User: A glutamate on one helix of my target, a glycosyl hydrolase 108 family protein from Oligoflexus, is ringed by arginines from a nanobody. How do the two fit together?

Target: MKTFDEIIDFIIDNIEGGYANIPWDKGGETNMGISVRAHPELKGRIKDLTRDEAKEIYWDEYWLPADLPSYPEKARLVVFDGAIHHPRDNPLIVQEALNLIGFNVKKDGIVGPITKSALQRLQKKDQLRFVSAYCRMRHEFLRTRRDYPKARNSWDNRVYLTCAAS

Starting nanobody: EVQLLESGGGEVQPGGSLRLSCAASGFTFSSYMMSWYRQAPGKQREWVSHIRTRGLAYYAESVKGRFTISRDNAKNTLYLQMSSLRAEDTAVYYCARLDRSGGRRTFVWGQGTLVTVKP

The two are predicted to dock like this:
């Protein structure tokens, strides 16, 4: 799984799912993981959101800002799912994963030139080790979240599915 | 440093036209969704339009058919062509760049430019 289109189709089909409206959820109505709260252009039409529209949102708001094209192909699925789920903490998880497999990057929460250089120096055999380390560090991070007991089945499932599909 | 500098505001008669510009610096302009918002006196800031990195444009119902958003990536400039202006369009207009770094959809804002449509 290499391209944005392959990766986002997997996430929509296996992780985010279709239309949902959970009355007690502060996010409100969602479709393909997109909520109406943050997208005023979708007011009144979130239920009819097309897959192409959802993919434009993911491209512009998550894929490009997280600089996913700079990541090794093997790592893109797990890192992108993390960028969607926990964008604030995702850079630190990436840095922890690199250091777990033997790098020594500063854990400053900013994927800058030094961190990107380390990612680009991953040999093909070491990309699988990075993916495994990322998924381990992601799971450890999620277990510390206040909502983890309530969200455990959903969050564990997305970690394991994205790791297995990489 | 990210900077957004709006210009082109002013006074206009009802039915008139204005073109707003937003000069961007300090980031890769072509990689970001760009937006216009406006705030009338005593009201909350409201969305007017946005243009995605691939060029698709979206508009609030109140301005659809009258306003055209565009971007010139070579000049790092965002535009809003406003026509058929009405008194209700009177507001400070803000250029905004998408920012997801805090985990939610937020924006980096410019200082604004005042548009006044005479009664």
């Amino acid at each position: 799984m290499k391209t944005f289109d392959e990766i986002i189709d997997f996430i929509i089909d296996n992780i985010e799912g279709g239309y949902a409206n959970i009355p007690w959820d502060k996010g409100g109505e969602t479709n393909m993981g997109i909520s109406v709260r943050a997208h005023p252009e979708l007011k009144g039409r979130i239920k009819d959101l097309t897959r192409d529209e959802a993919k434009e949102i993911y491209w512009d708001e998550y894929w490009l800002p997280a600089d996913l094209p700079s990541y090794p192909e093997k790592a893109r699925l797990v890192v992108f799912d993390g960028a969607i789920h926990h964008p604030r903490d995702n850079p630190l998880i990436v840095q922890e994963a690199l250091n777990l497999i033997g790098f020594n990057v500063k854990k400053d929460g900013i994927v800058g030139p030094i961190t990107k250089s380390a990612l680009q120096r991953l040999q093909k055999k070491d990309q699988l080790r990075f993916v495994s380390a990322y998924c381990r560090m992601r799971h450890e991070f999620l277990r510390t979240r206040r909502d983890y007991p309530k969200a455990r089945n959903s969050w564990d499932n997305r970690v394991y599915l994205t790791c297995a599909a990489s | 440093e990210v900077q957004l500098l709006e210009s082109g505001g002013g006074e206009v008669q009802p039915g008139g036209s204005l073109r707003l510009s937003c000069a961007a610096s300090g980031f890769t302009f072509s990689s970001y969704m760009m937006s216009w918002y406006r705030q009338a006196p005593g009201k909350q800031r409201e969305w007017v339009s946005h243009i995605r990195t691939r060029g698709l444009a979206y508009y609030a119902e109140s301005v659809k058919g009258r306003f055209t958003i565009s971007r010139d990536n070579a000049k790092n400039t965002l535009y809003l062509q406003m026509s058929s202006l009405r008194a209700e369009d009177t507001a400070v207009y803000y250029c905004a760049r998408l920012d997801r770094s805090g985990g939610r959809r937020t924006f980096v804002w410019g200082q604004g430019t005042l548009v006044t449509v005479k009664p």

Reply: That is target E61, which forms salt bridges with binder R52 in CDR2 and R100 and R105 in CDR3. Next door, target D60 pairs with R52 and hydrogen-bonds to binder T53. Numbering is sequential along each chain. All structures and binding effects here are computed, not measured, and may be mistaken.

User: With this as the baseline, what do S31T and R52L do?

Reply: Computed binding goes down. Binder S31 in CDR1 only grazes target L64, whereas R52 lies against I57 and pairs with D60 and E61. Losing those salt bridges is the likelier cause, but the mutant has no reliable pose and the substitutions come together.

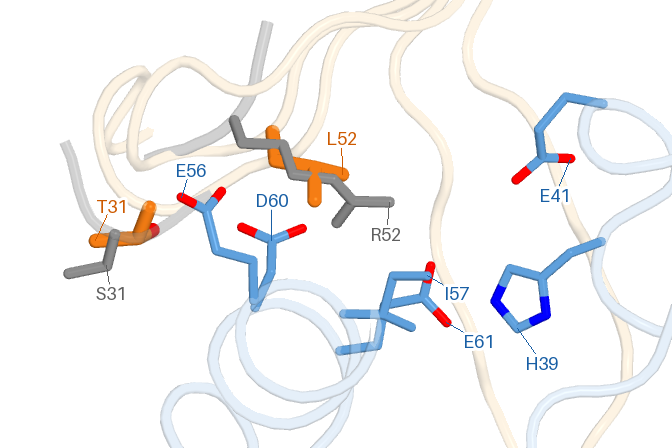
R52L and S31T near target I57, D60 and E61, with old side chains gray, new ones orange and target residues blue. In every panel, a dashed line is a polar contact in that particular model; the discussion ignores those that don't recur across predictions.

User: What about R54H with L56Q in CDR2?

Reply: The pair underperforms in silico. In the baseline, R54 rests on target W59 and L56 on target E56. Either contact might matter, but the mutant cannot be placed with confidence.

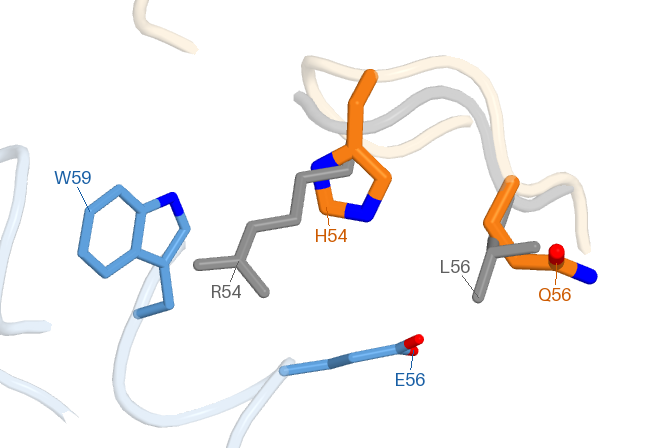
R54H and L56Q laid onto the baseline pose, near target E56 and W59.

User: And R54I with R105L?

Reply: The calculation disfavors them and finds no dependable pose. Leucine cannot reproduce the salt bridges from R105 to target E41 and E61, though the change beside W59 may also contribute.

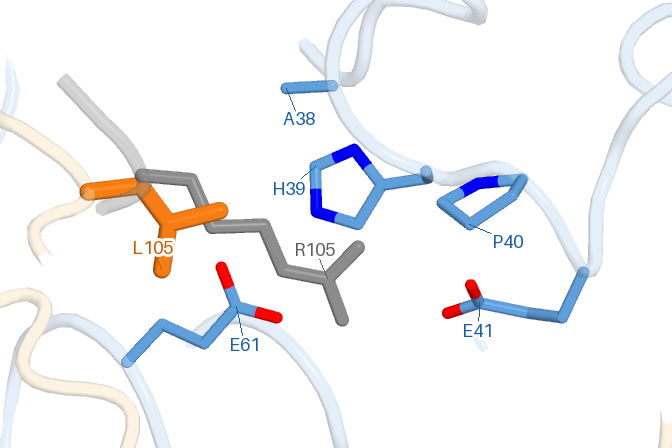
R105L laid onto the baseline pose, near target H39, E41 and E61.

User: How does R52K fare?

Reply: It is predicted to destabilize the complex, leaving the pose uncertain. Lysine is still positive, so charge alone seems insufficient beside target I57, D60 and E61. Arginine's reach and flat, hydrogen-bonding tip may matter.

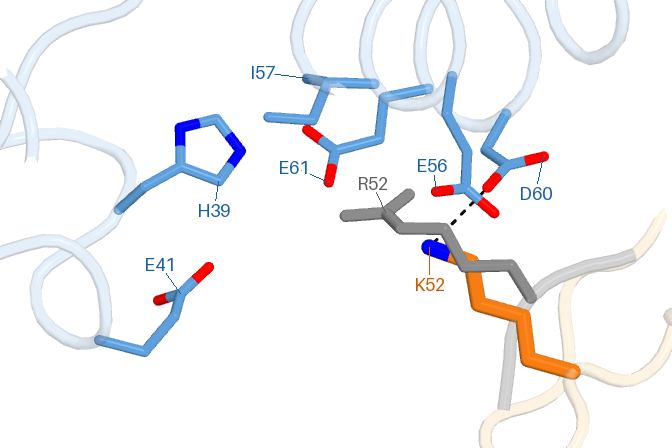
R52K near target I57, D60 and E61.

User: What does R54A do?

Reply: Computed binding falls, and no clear pose emerges. Alanine is probably too short to cover the ring of target W59 as arginine does.

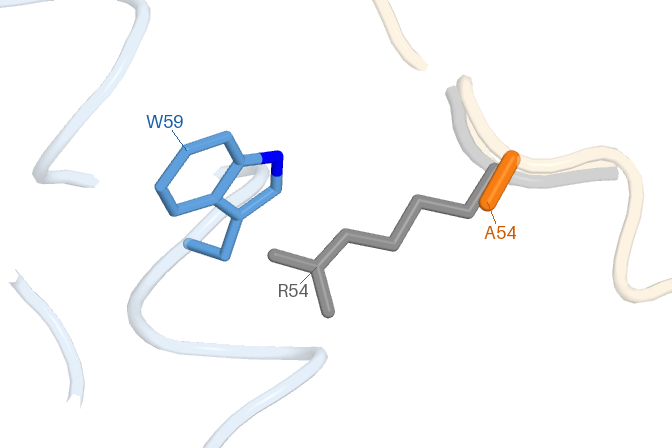
R54A laid onto the baseline pose, beside target W59.

User: And R52G?

Reply: This mutant underperforms in silico. Its placement is unresolved, but glycine has no side chain to meet target I57, D60 or E61, and it may loosen the loop. The starting design remains the baseline.

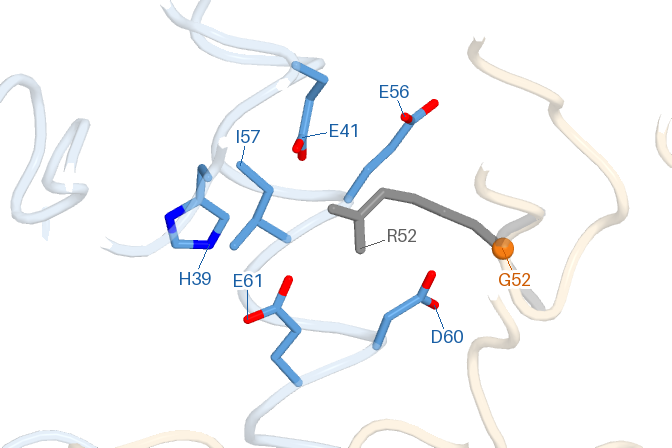
R52G laid onto the baseline pose, near target I57, D60 and E61.

User: What happens with S101F in CDR3?

Reply: Computed binding goes up, and S101F joins the baseline. Serine hardly reaches target R88, while phenylalanine settles against Y62, P65 and P87, whose rings plausibly suit an aromatic partner. Elsewhere, binder R54 gains contact with target E56 and binder Y58 hydrogen-bonds to E53, although R105 loses its salt bridge to E41.

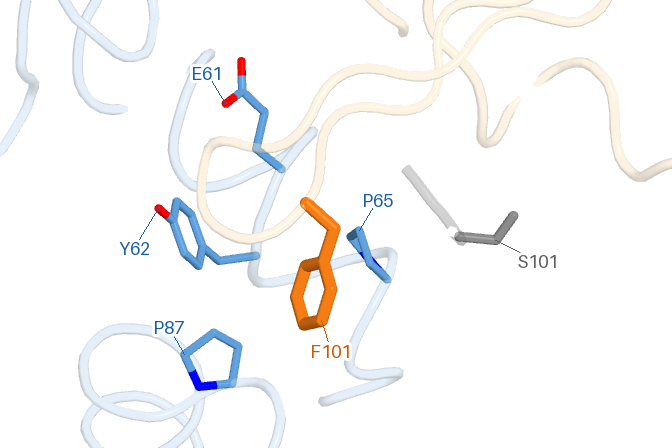
S101F near target Y62, P65 and P87, with the old binder laid onto the new pose.

User: What about F101A from there?

Reply: It is disfavored by the calculation. Alanine keeps no lasting hold on the target, which suggests that the ring supplies the benefit. The hydrogen bond from binder Y58 to target E53 also disappears, as do the contacts of binder M33 with E61 and R100 with H39.

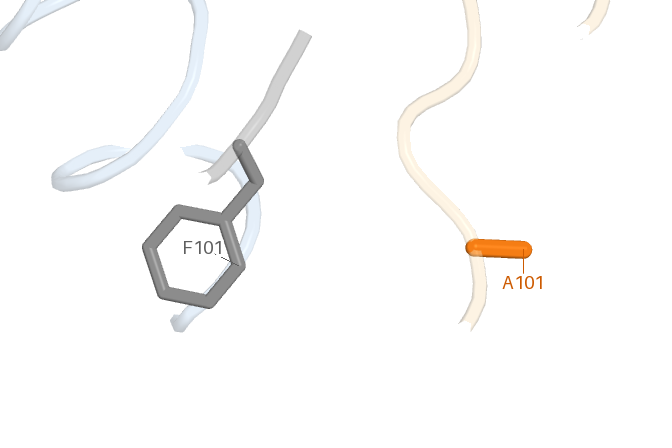
F101A, with the old binder laid onto the new pose and no target residue close enough to draw.

User: And R100A?

Reply: Computed binding rises sharply, so R100A is carried forward with S101F. Before the change, R100 touches target H39 and pairs with E41 and E61. Alanine simply rests against E61, while binder R105 gains salt bridges to both glutamates. The two arginines may compete for the same partners, so that removing one relieves crowding.

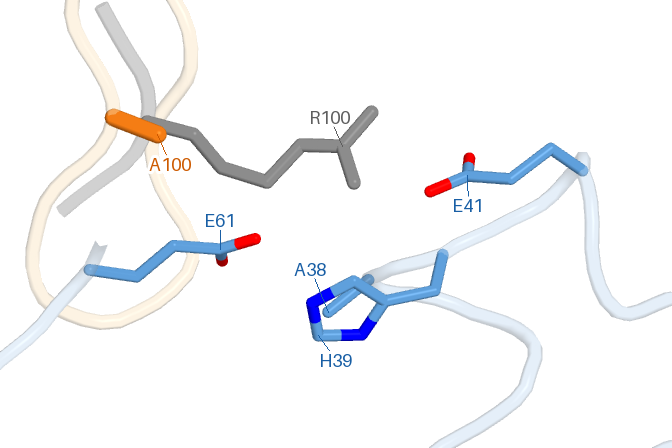
R100A near target H39, E41 and E61.

User: How does F101V compare with that baseline?

Reply: It underperforms in silico. F101 now spans target Y62, P65, A66 and P87, whereas valine makes no persistent contact. Being hydrophobic is apparently not enough without reach.

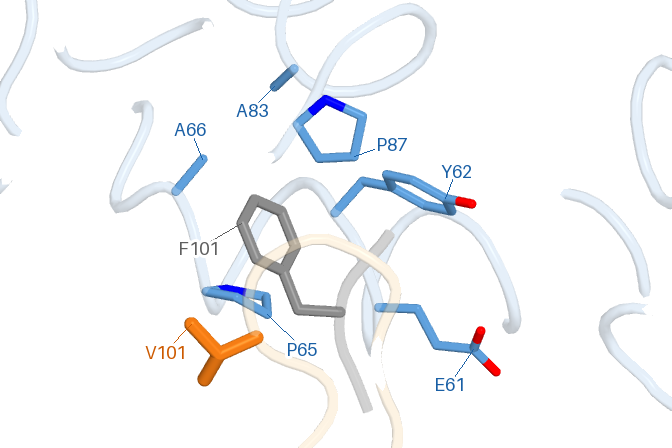
F101V near target Y62, P65, A66 and P87.

User: And F101I?

Reply: Computed binding drops. Isoleucine reaches target P65 but misses the rest of the patch, which seems to suit a broad ring better than a branched chain. F101 stays.

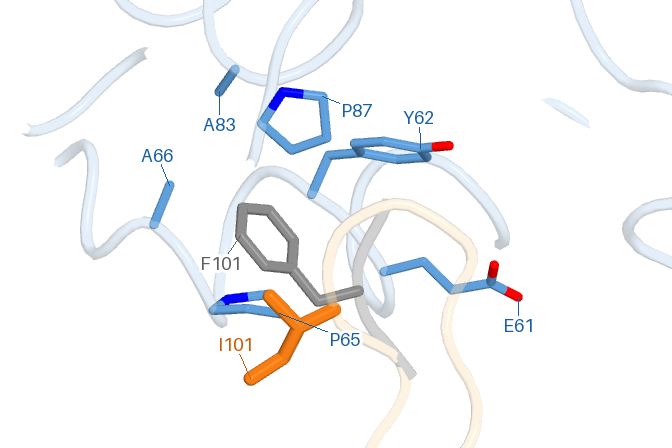
F101I near target Y62, P65, A66 and P87.

User: What does M33R do in CDR1?

Reply: It is predicted to destabilize the complex severely. Arginine keeps methionine's contacts with target D60 and E61 and even adds a salt bridge to E61. However, binder H50 loses target E41, F101 loses Y62, and T53 trades its side-chain hydrogen bond to D60 for a backbone one. Accommodating the charge may shift the interface, though these contacts do not fully explain so large a drop.

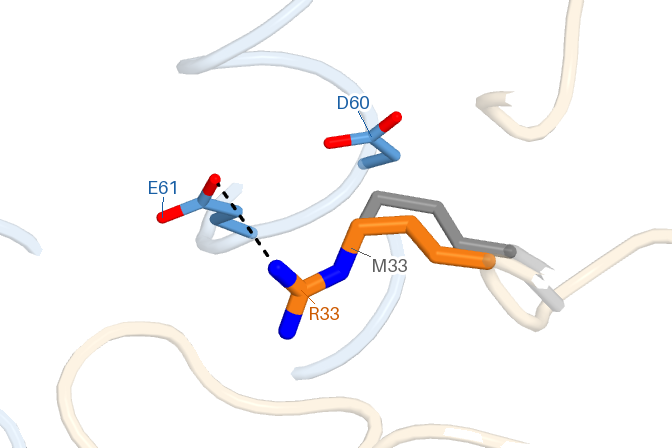
M33R beside target D60 and E61.

User: What about M33I with R52Y?

Reply: This mutant outperforms the baseline in silico and replaces it. I33 touches only target D60. Y52 gives up arginine's salt bridges, but lies against I57, D60 and E61 and hydrogen-bonds to E61. Binder H50 gains a hydrogen bond to target E41, while T53 and L56 gain backbone hydrogen bonds to D60 and E56, respectively. Tyrosine may supply the flat shape and polar tip that arginine offers, but neither substitution can be credited alone.

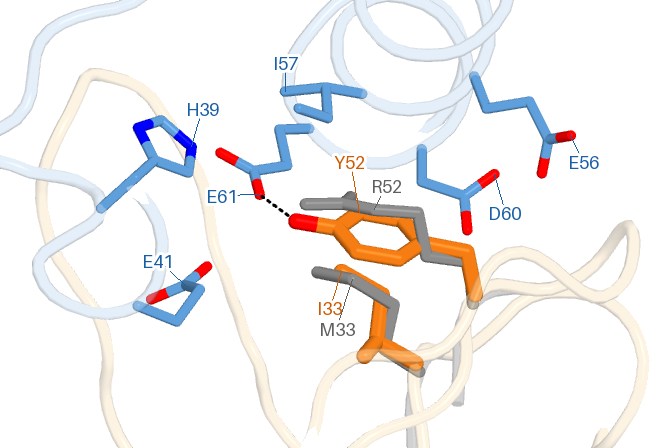
R52Y and M33I near target I57, D60 and E61.

User: And I33K with Y52F?

Reply: The calculation disfavors the pair. K33 adds a salt bridge to target E61, while F52, lacking the hydroxyl, loses its hydrogen bond there and lies along E53, E56, I57 and D60. Binder H50 switches its hydrogen bond from target E41 to E53. The added charge, the missing hydroxyl or both could be responsible.

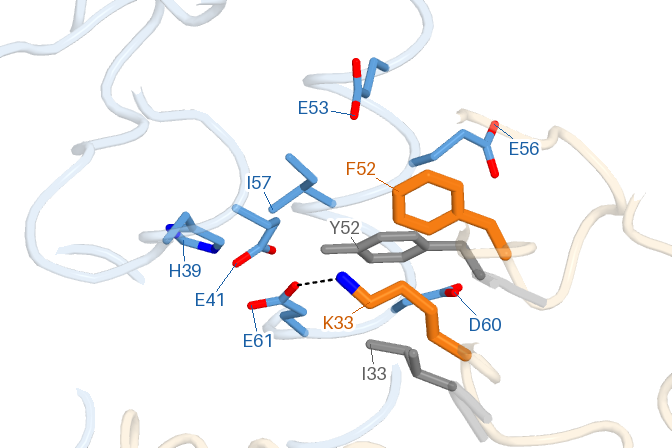
Y52F and I33K near target E53, E56, I57, D60 and E61.

User: How does R104H in CDR3 fare?

Reply: Computed binding is essentially unchanged, and the baseline keeps R104. That arginine touches target R88 despite their like charges, while histidine has no consistent contact. Lost packing and relieved repulsion may cancel, or both may be minor.

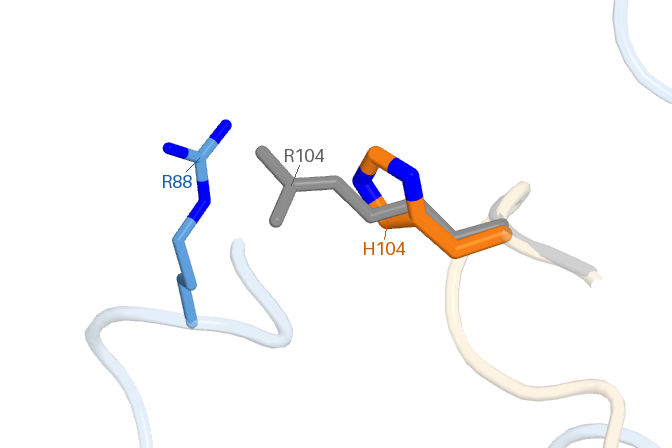
R104H beside target R88.

User: What about Y58W with R105K?

Reply: Together they are predicted to destabilize the complex. In CDR2, W58 meets target L42, R45, L49 and E53 but lacks tyrosine's hydrogen bond to E53. K105 pairs with target E41 but not E61, and binder H50 loses its hydrogen bond to E41. The binder's own E61 gains a salt bridge to target R45, though binder K64 brings a like charge near it. The lost polar contacts may outweigh the gains, with neither substitution isolated as the cause.

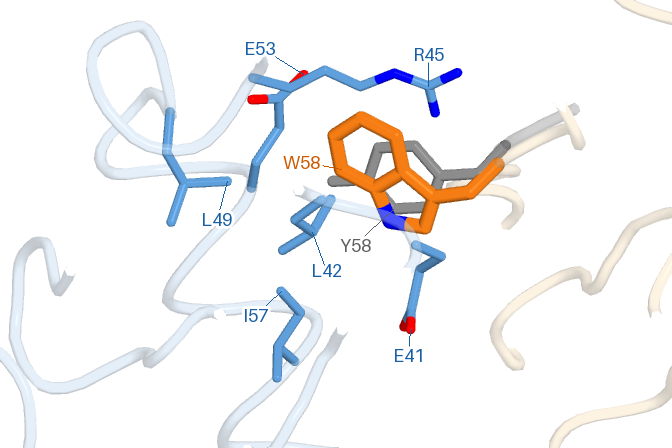
Y58W near target L42, R45, L49 and E53.

User: Which design comes out best overall?

Reply: The one carrying M33I, R52Y, R100A and S101F, which far outperforms the start in silico and has a confidently predicted interface.

Its sequence: EVQLLESGGGEVQPGGSLRLSCAASGFTFSSYIMSWYRQAPGKQREWVSHIYTRGLAYYAESVKGRFTISRDNAKNTLYLQMSSLRAEDTAVYYCARLDAFGGRRTFVWGQGTLVTVKP

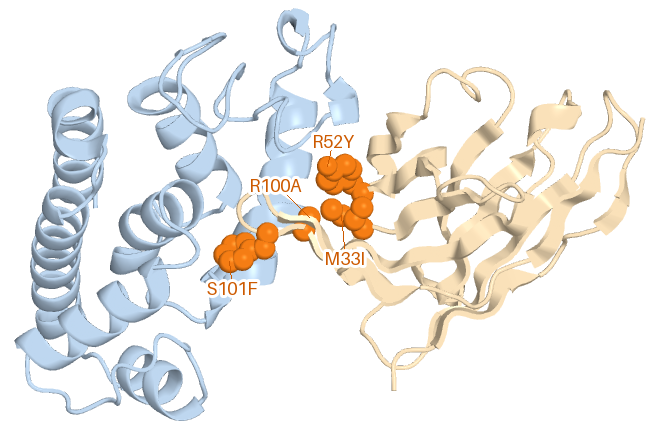
The whole final complex, with the target pale blue, the binder pale orange and side chains that differ from the start as orange spheres.

User: So what does this target want from a binder?

Reply: The predictions favor well-placed polar groups on its acidic surface. Binder Y52 and T53 hydrogen-bond to target E61 and D60, H50 and Y58 to E41 and E53, and R105 bridges E41 and E61. Packing completes the interface, with an aromatic ring at binder position 101 over target Y62, P65, A66 and P87, a long arginine at 54 against W59, and leucine at 56 along E53 and E56.

They also favor a small residue at binder position 100 and an uncharged, hydrophobic one at 33, with isoleucine supported only alongside Y52. They argue against small or branched side chains at 101, glycine or lysine at 52, trimming 54, and adding positive charge around target E61 simply because it is acidic.